The target was an acyl carrier protein from Actinomycetes.

Target sequence: MPETDSALRDGLLPADLLPAAVRQMVRLVAPHRTERVTAEHQLIGDLGFHSLALAELGFTLEDLFGLDAITPERAMALRTVGDLVALIEGALAEDAARLPSREEVEAVCAQYGAAWDPEA

Starting binder sequence: KKKKKLKKKIFSYLYWFFLILKNPPEFFEDLDEELYEELKKLLLEEAPYFKDYYDAAVNGEVSEDAVKSVETRMRRIVEVYRDLRRRRRQ

Structure prediction before any mutation:
Amino acid sequence: MPETDSALRDGLLPADLLPAAVRQMVRLVAPHRTERVTAEHQLIGDLGFHSLALAELGFTLEDLFGLDAITPERAMALRTVGDLVALIEGALAEDAARLPSREEVEAVCAQYGAAWDPEA
Amino acid sequence: KKKKKLKKKIFSYLYWFFLILKNPPEFFEDLDEELYEELKKLLLEEAPYFKDYYDAAVNGEVSEDAVKSVETRMRRIVEVYRDLRRRRRQ
Repeated sequence: MPETDSALRDGLLPADLLPAAVRQMVRLVAPHRTERVTAEHQLIGDLGFHSLALAELGFTLEDLFGLDAITPERAMALRTVGDLVALIEGALAEDAARLPSREEVEAVCAQYGAAWDPEA
Repeated sequence: KKKKKLKKKIFSYLYWFFLILKNPPEFFEDLDEELYEELKKLLLEEAPYFKDYYDAAVNGEVSEDAVKSVETRMRRIVEVYRDLRRRRRQ
């Protein structure tokens, strides 16, 4: 891919930052506020995700990572943030997902009034 | 094959809607009473459209246009929810 194309200025999010991106999207969408989301946090029990918040999270991640629609059954079966990361990593490994650009991640964060912060 | 994929897609959105519609008010702890009433009004106004799409899909009537329409409506509901949360906050 030529250096002057879409990857030039923004670059793709490095694959090793995928978990951080997922955690930040979870933090921004979650009904219960927390300063730091970890892989061990339970989506429903710790972060307060109800059906509508899960739909919001699902659509956000589908758009960001190019996923096919996540069914409510699959979404309700996820227990922890780590399970969600694993689902997306698995989809990426099967070419059923893509890594976003940094610009795309930043745009989603901006929708929630936030800046992209890989350490959050 | 193509039609099976469309069915899977449209039913996913329909099931999201019906799951959300069936939740009792206390499930939405992040909305106060006034904001929940706005959400409830929207869900009730949308229900006939989702019911019509569901009935058509069960009878095998699924098209790319129908999937797009249901997706658009479901995403609009999520957008309204997100805006309601913002108005409540801090």

Every structure and outcome here came from computational prediction, not from an assay.

We began by changing the binder's lysine 2 to leucine, at a position with no steady hold on the target. Modelling placed this variant level with the starting design, which remained the working design. The leucine made no lasting contact either, which probably explained the tie.

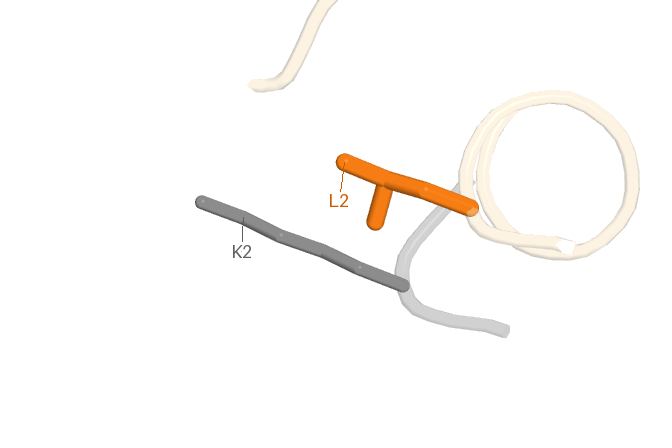
Lysine 2 to leucine, with no target residue near enough to draw; close-ups show old side chains in gray, new ones in orange and target residues in blue. The close-ups each come from a single predicted structure, whose polar contacts are dashed; a bond that most other predictions lack is treated as absent in the text.

Next came phenylalanine 27 to leucine, in a binder loop that only grazed the target's His50. The substitution enhanced predicted affinity, giving us a new working design. Leu27 also just grazed His50, while the backbone of the binder's Leu19 gained a hydrogen bond to the target's Ser51. The smaller side chain may have let its surroundings settle.

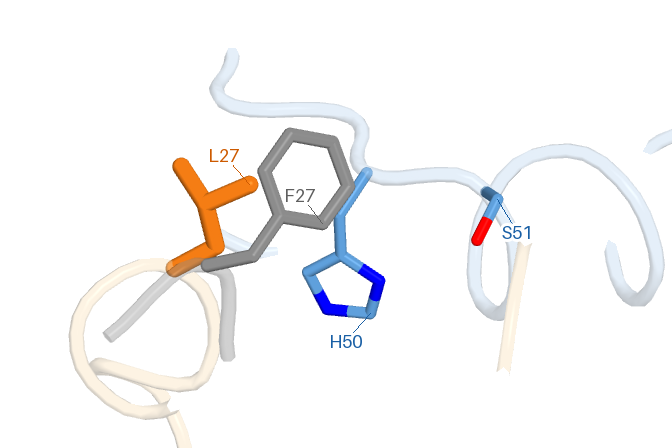
Phenylalanine 27 to leucine, beside the target's His50 and Ser51.

We then combined tryptophan 16 to tyrosine, leucine 19 to valine, aspartate 30 to leucine and arginine 85 to histidine. Trp16, on the first helix, had lain against the target's Leu54, Ala55, Thr71, Pro72 and Ala75 and hydrogen-bonded to the Ile70 backbone. Leu19 had bonded to the target's Ser51, Asp30 had touched its Pro31, and Arg85 had bound its Glu56 and the backbone of Val29 and Ala30. The model suggested a far looser binder. Tyr16 kept only Ala55 and Pro72, and His85 lost its grip altogether; either loss could have mattered.

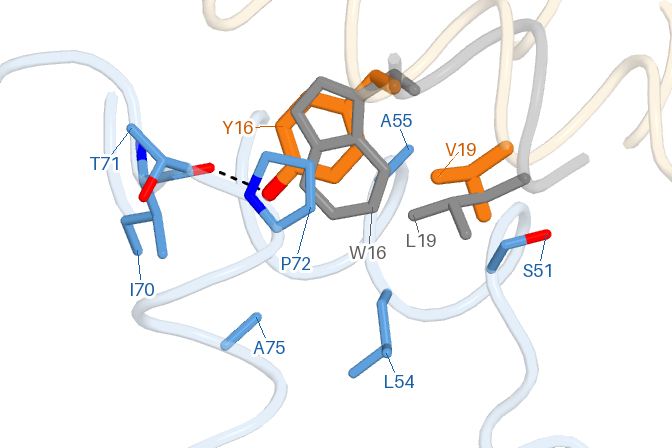
Tryptophan 16 to tyrosine and leucine 19 to valine, with the target's Ser51, Ala55, Ile70 and Pro72.

Another variant took leucine 19 to tyrosine, aspartate 30 to methionine, arginine 75 to tryptophan and valine 78 to arginine. Leu19 and Asp30 had met the target's Ser51 and Pro31. On the third helix, Arg75 had leaned on the target's Phe59 and formed a salt bridge with Asp63, while Val78 nestled against Ala55, Glu56 and Phe59. The bottom line was much poorer predicted binding. The binder shifted, and although Arg78 paired with Glu56, Trp75 found no stable partner. The bulkier residues perhaps did not fit the original arrangement.

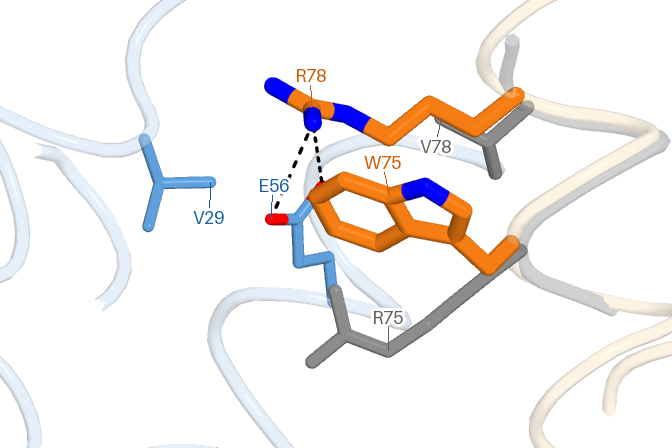
Valine 78 to arginine and arginine 75 to tryptophan, with the old binder overlaid on the new pose near the target's Val29 and Glu56.

Then came serine 12 to glutamate, leucine 19 to valine, glutamate 29 to leucine and tyrosine 81 to leucine. Ser12 had brushed the target's Thr71 and Pro72, Glu29 had brushed its His32, and Leu19 had bonded to its Ser51. Tyr81 had covered the target's His50, Leu52 and Ala53, hydrogen-bonding to the histidine. These substitutions, spread across the binder, greatly weakened modelled binding. Leu81 retained only Leu52, a plausible cause, though the variant did not isolate it.

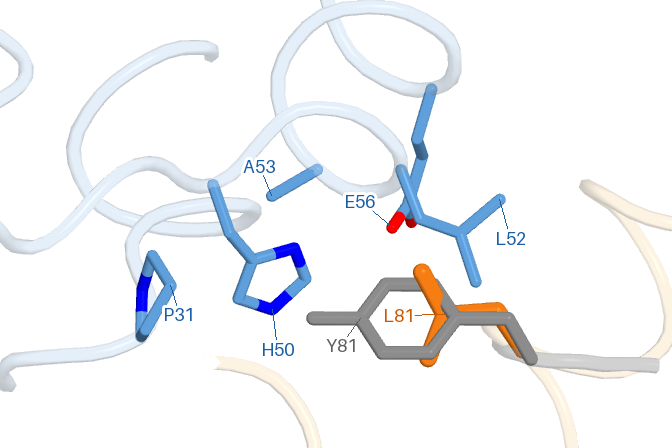
Tyrosine 81 to leucine, facing the target's His50, Leu52 and Ala53.

We changed arginine 75 to glutamate alone, at the binder's contact with the target's Phe59 and Asp63. This variant's predicted binding fell far short of the working design's. Glu75 held neither residue. Reversing the charge beside the target's acidic Glu62 and Asp63 probably turned attraction into repulsion.

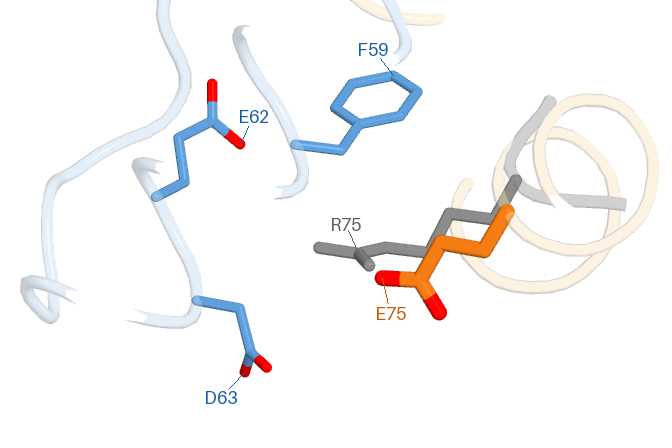
Arginine 75 to glutamate, near the target's Phe59, Glu62 and Asp63.

The next variant joined leucine 19 to arginine, isoleucine 20 to valine, valine 78 to alanine and arginine 82 to lysine. Leu19 and Ile20 had met the target's Ser51, with Ile20 also on Leu52. Val78 had touched the target's Ala55, Glu56 and Phe59, and Arg82 its Glu56 and Tyr112. Modelling put the combination well below the working design. Most contacts survived, although Ala78 no longer reached Glu56. Smaller side chains may have packed less snugly, but the contacts did not fully explain the drop.

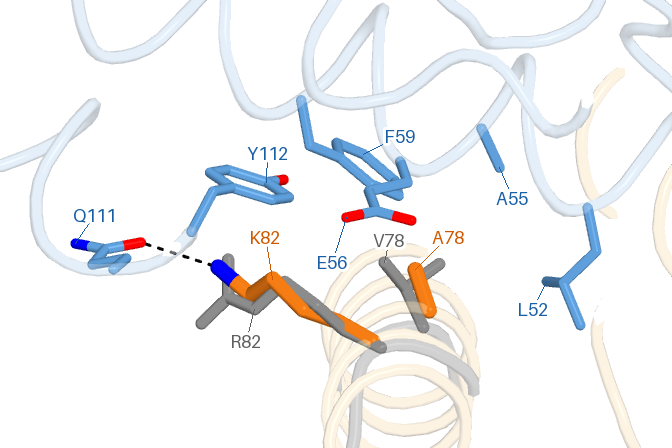
Valine 78 to alanine and arginine 82 to lysine, with the target's Ala55, Glu56, Phe59, Gln111 and Tyr112.

Near the binder's end we changed arginine 89 to leucine, where the arginine had rested against the target's like-charged Arg33. The substitution was neutral for predicted affinity, and we did not keep it. Leu89 made no steady contact, so any relief from repulsion may have been offset by lost packing.

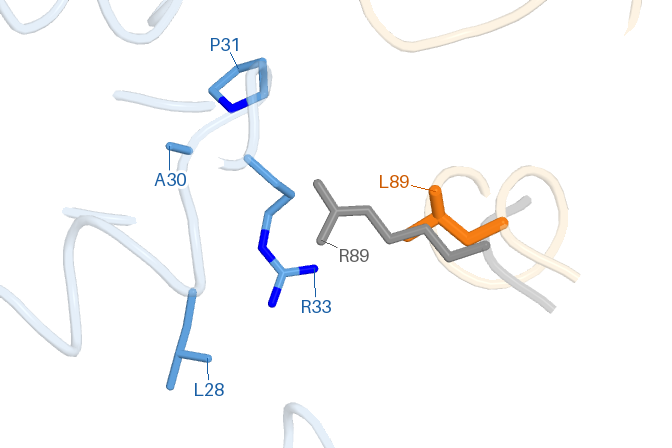
Arginine 89 to leucine, near the target's Pro31 and Arg33.

We tried tryptophan 16 to phenylalanine by itself, at the target patch spanning Leu54, Ala55 and Ile70 to Ala75. By the prediction, this likely made a looser binder. Phe16 touched the target's Ser51, Leu54 and Ala55 but gave up Thr71, Pro72, Ala75 and the Ile70 hydrogen bond. Tryptophan's larger ring and its NH donor apparently suited this patch better.

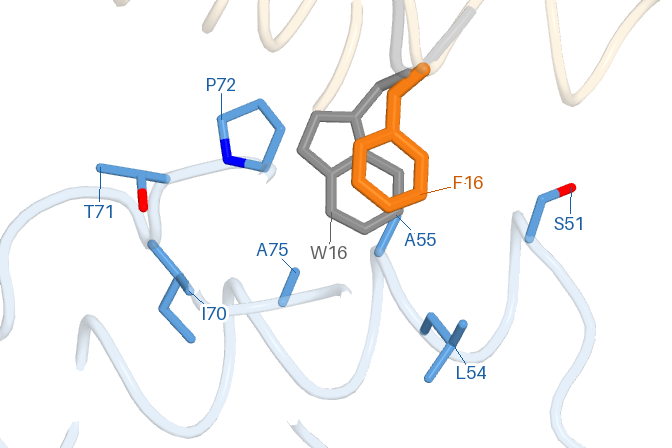
Tryptophan 16 to phenylalanine, with the target's Leu54, Ala55, Ile70, Thr71, Pro72 and Ala75.

Tyrosine 81 to glutamine replaced the ring lying on the target's His50, Leu52 and Ala53. The verdict was far poorer computed binding. Gln81 kept only Leu52 and, though polar, made no hydrogen bond to His50. The site seemed to need tyrosine's flat surface and well-placed hydroxyl.

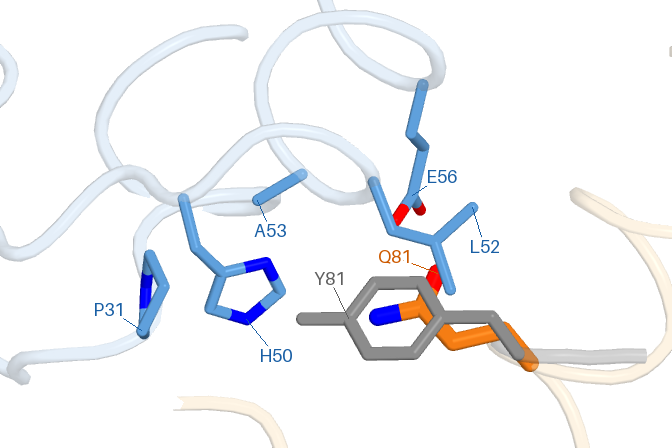
Tyrosine 81 to glutamine, facing the target's His50, Leu52 and Ala53.

We next combined serine 12 to valine, tyrosine 81 to tryptophan, arginine 82 to valine and arginine 85 to histidine. Ser12 had skimmed the target's Thr71 and Pro72, and Tyr81 had bonded to its His50. Both arginines had met the target's Glu56, with Arg82 also reaching Tyr112 and Arg85 the Val29 and Ala30 backbone. This set, mostly on the third helix, sharply weakened predicted binding. Trp81 hydrogen-bonded to Glu56 instead of His50, Val82 lost Tyr112, and His85 merely brushed Pro31. Removing positive charge around Glu56 may have contributed.

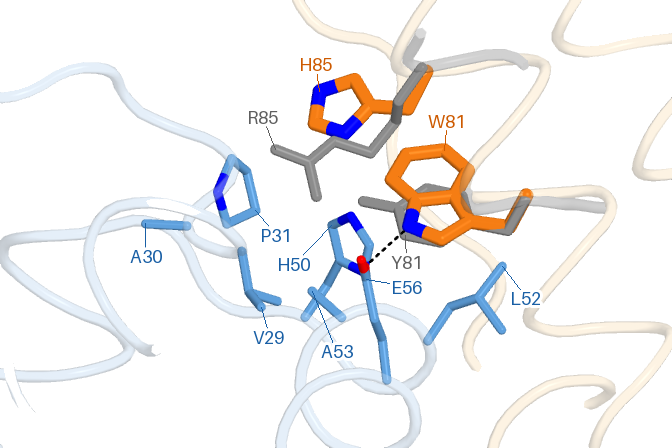
Tyrosine 81 to tryptophan and arginine 85 to histidine, with the target's Val29, Ala30, His50 and Glu56.

Then we took tyrosine 15 to methionine, tryptophan 16 to tyrosine, phenylalanine 28 to tyrosine and arginine 75 to histidine. Tyr15 and Trp16 had shared the target's Pro72, Phe28 had covered its His50 and Leu52, and Arg75 had held its Phe59 and Asp63. The variant's modelled binding badly underperformed the working design's. Tyr28 preserved its contacts, but Met15 disengaged, Tyr16 covered less surface and His75 formed no salt bridge. Those latter two losses echoed the single substitutions and probably contributed.

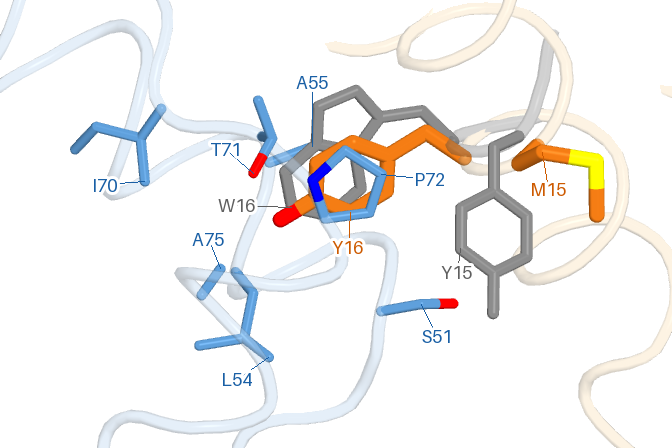
Tryptophan 16 to tyrosine and tyrosine 15 to methionine, with the target's Ala55, Ile70 and Pro72.

Another variant combined lysine 2 to leucine, serine 12 to alanine, tyrosine 15 to serine and leucine 27 to valine. Lys2 had been free, Ser12 and Leu27 had skimmed the target's Thr71–Pro72 stretch and His50 respectively, and Tyr15 had rested on Pro72. Modelling placed it above the working design, and all four substitutions were carried forward. Ser15 still touched Pro72, Val27 now sat against His50, and Trp16 added the target's Phe59, although Leu19 lost its backbone hydrogen bond. Smaller neighbours may have let the binder seat better, but no single substitution could take the credit.

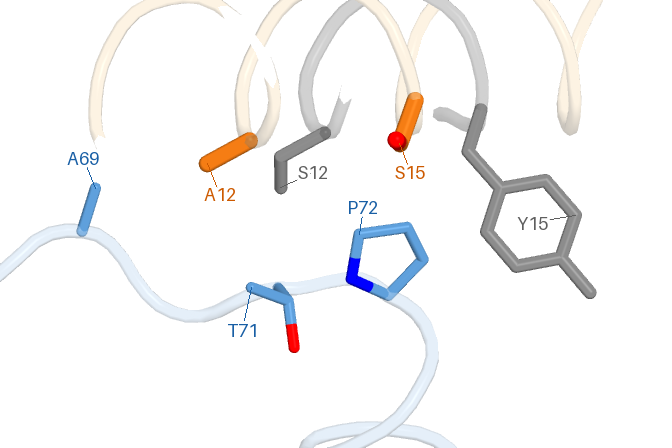
Serine 12 to alanine and tyrosine 15 to serine, beside the target's Ala69, Thr71 and Pro72.

From there we tried asparagine 23 to isoleucine, aspartate 30 to serine, tyrosine 81 to leucine and glutamine 90 to valine. Asn23 had hydrogen-bonded to the target's Ser51, and Asp30 and Tyr81 to its His50, while Gln90 was unengaged. The substitutions greatly reduced predicted affinity. Ile23 and Leu81 touched only the target's Leu52, and Ser30 let go. Stripping the hydrogen bonds from His50 and Ser51 was a likely reason.

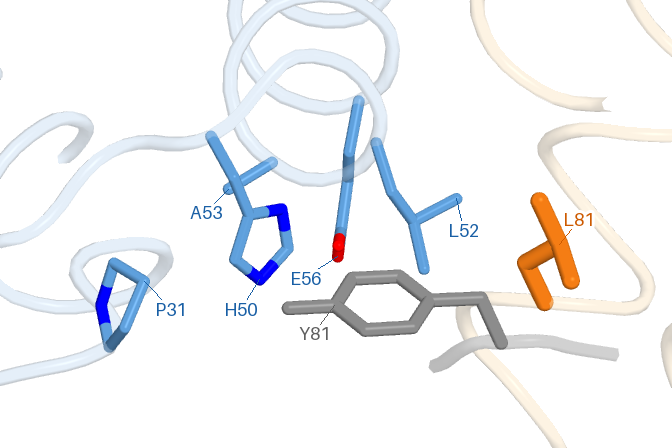
Tyrosine 81 to leucine, with the target's Pro31, His50, Leu52 and Ala53.

We also combined leucine 19 to glutamate, isoleucine 20 to leucine, asparagine 23 to glycine and arginine 82 to tyrosine. The first three had all met the target's Ser51, with Ile20 also on Leu52, while Arg82 had reached its Glu56, Gln111 and Tyr112. The expected result was a much looser binder. Tyr82 kept similar partners, but Glu19 and Gly23 disengaged and Leu20 retained only Leu52, pointing tentatively to the losses around Ser51.

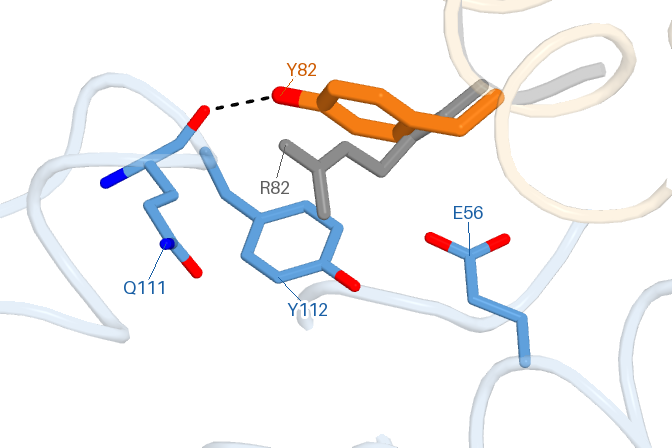
Arginine 82 to tyrosine, beside the target's Glu56, Gln111 and Tyr112.

Lysine 1 to serine altered the binder's tip, which had no stable target contact. The upshot was essentially unchanged predicted binding, so the working design stood. Ser1 was equally unengaged, presumably leaving the interface undisturbed.

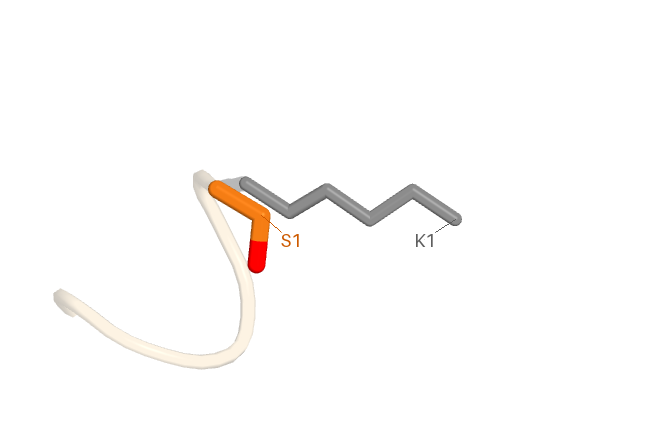
Lysine 1 to serine, with no target residue near enough to draw.

We then made tryptophan 16 to tyrosine, asparagine 23 to aspartate, phenylalanine 28 to methionine and arginine 75 to asparagine. Trp16 had spanned its broad target patch, Asn23 had bonded to the target's Ser51, Phe28 had covered its His50 and Leu52, and Arg75 had paired with its Glu62 and Asp63. These substitutions, all at the interface, severely weakened modelled binding. Asp23 still bonded to Ser51, and this time Tyr16 kept the Ile70 hydrogen bond, though not Leu54 or Ala75. Met28 lost Leu52 and Asn75 lost the salt bridges, so hydrogen bonds alone apparently could not compensate.

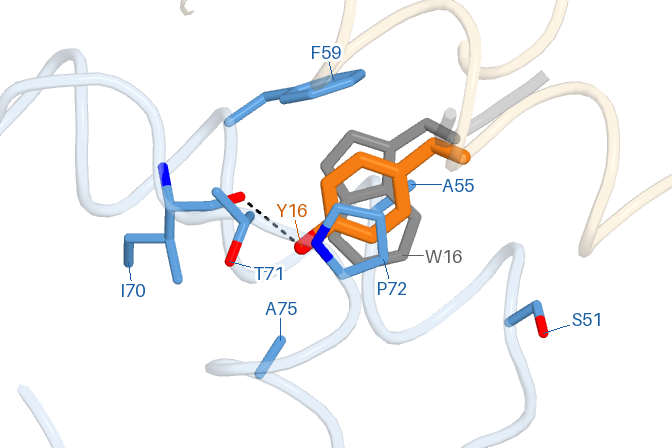
Tryptophan 16 to tyrosine, with the target's Ala55, Phe59, Ile70, Thr71 and Pro72.

The best design overall thus carried lysine 2 to leucine, serine 12 to alanine, tyrosine 15 to serine and, by way of leucine, phenylalanine 27 to valine. It was predicted to bind better than the starting design, with a confidently modelled interface.

Final binder sequence: KLKKKLKKKIFAYLSWFFLILKNPPEVFEDLDEELYEELKKLLLEEAPYFKDYYDAAVNGEVSEDAVKSVETRMRRIVEVYRDLRRRRRQ

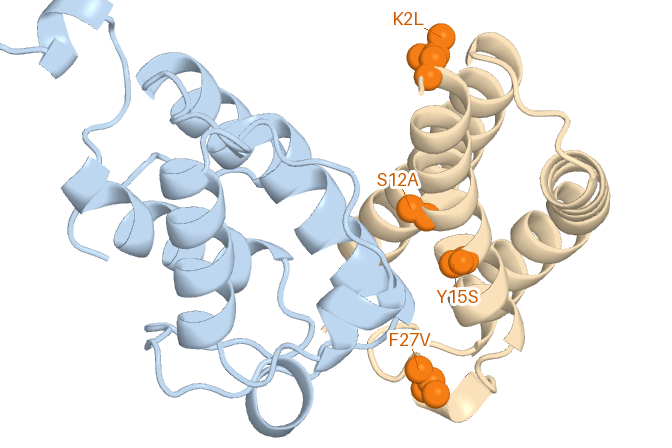
The final complex, with the target in pale blue, the binder in pale orange and side chains that differ from the start as orange spheres.

So what did this target want? The predictions most clearly favored three binder residues: tryptophan at 16 for the patch around the target's Ala55 and Pro72, a long positive side chain at 75 for its Phe59, Glu62 and Asp63, and tyrosine at 81 for its His50 and Leu52.

With less direct evidence, they favored hydrophobic residues at binder positions 19, 20, 28 and 78, hydrogen-bonding ones at 23 and 30 for the target's Ser51 and His50, and arginines at 82 and 85 near its Glu56. The predicted gains came with smaller side chains at 27 and, as part of a group, at 12 and 15, while changes at the binder's ends mattered little on their own. The predictions argued against shrinking the ring at 16, replacing the tyrosine at 81, or putting negative charge at 75.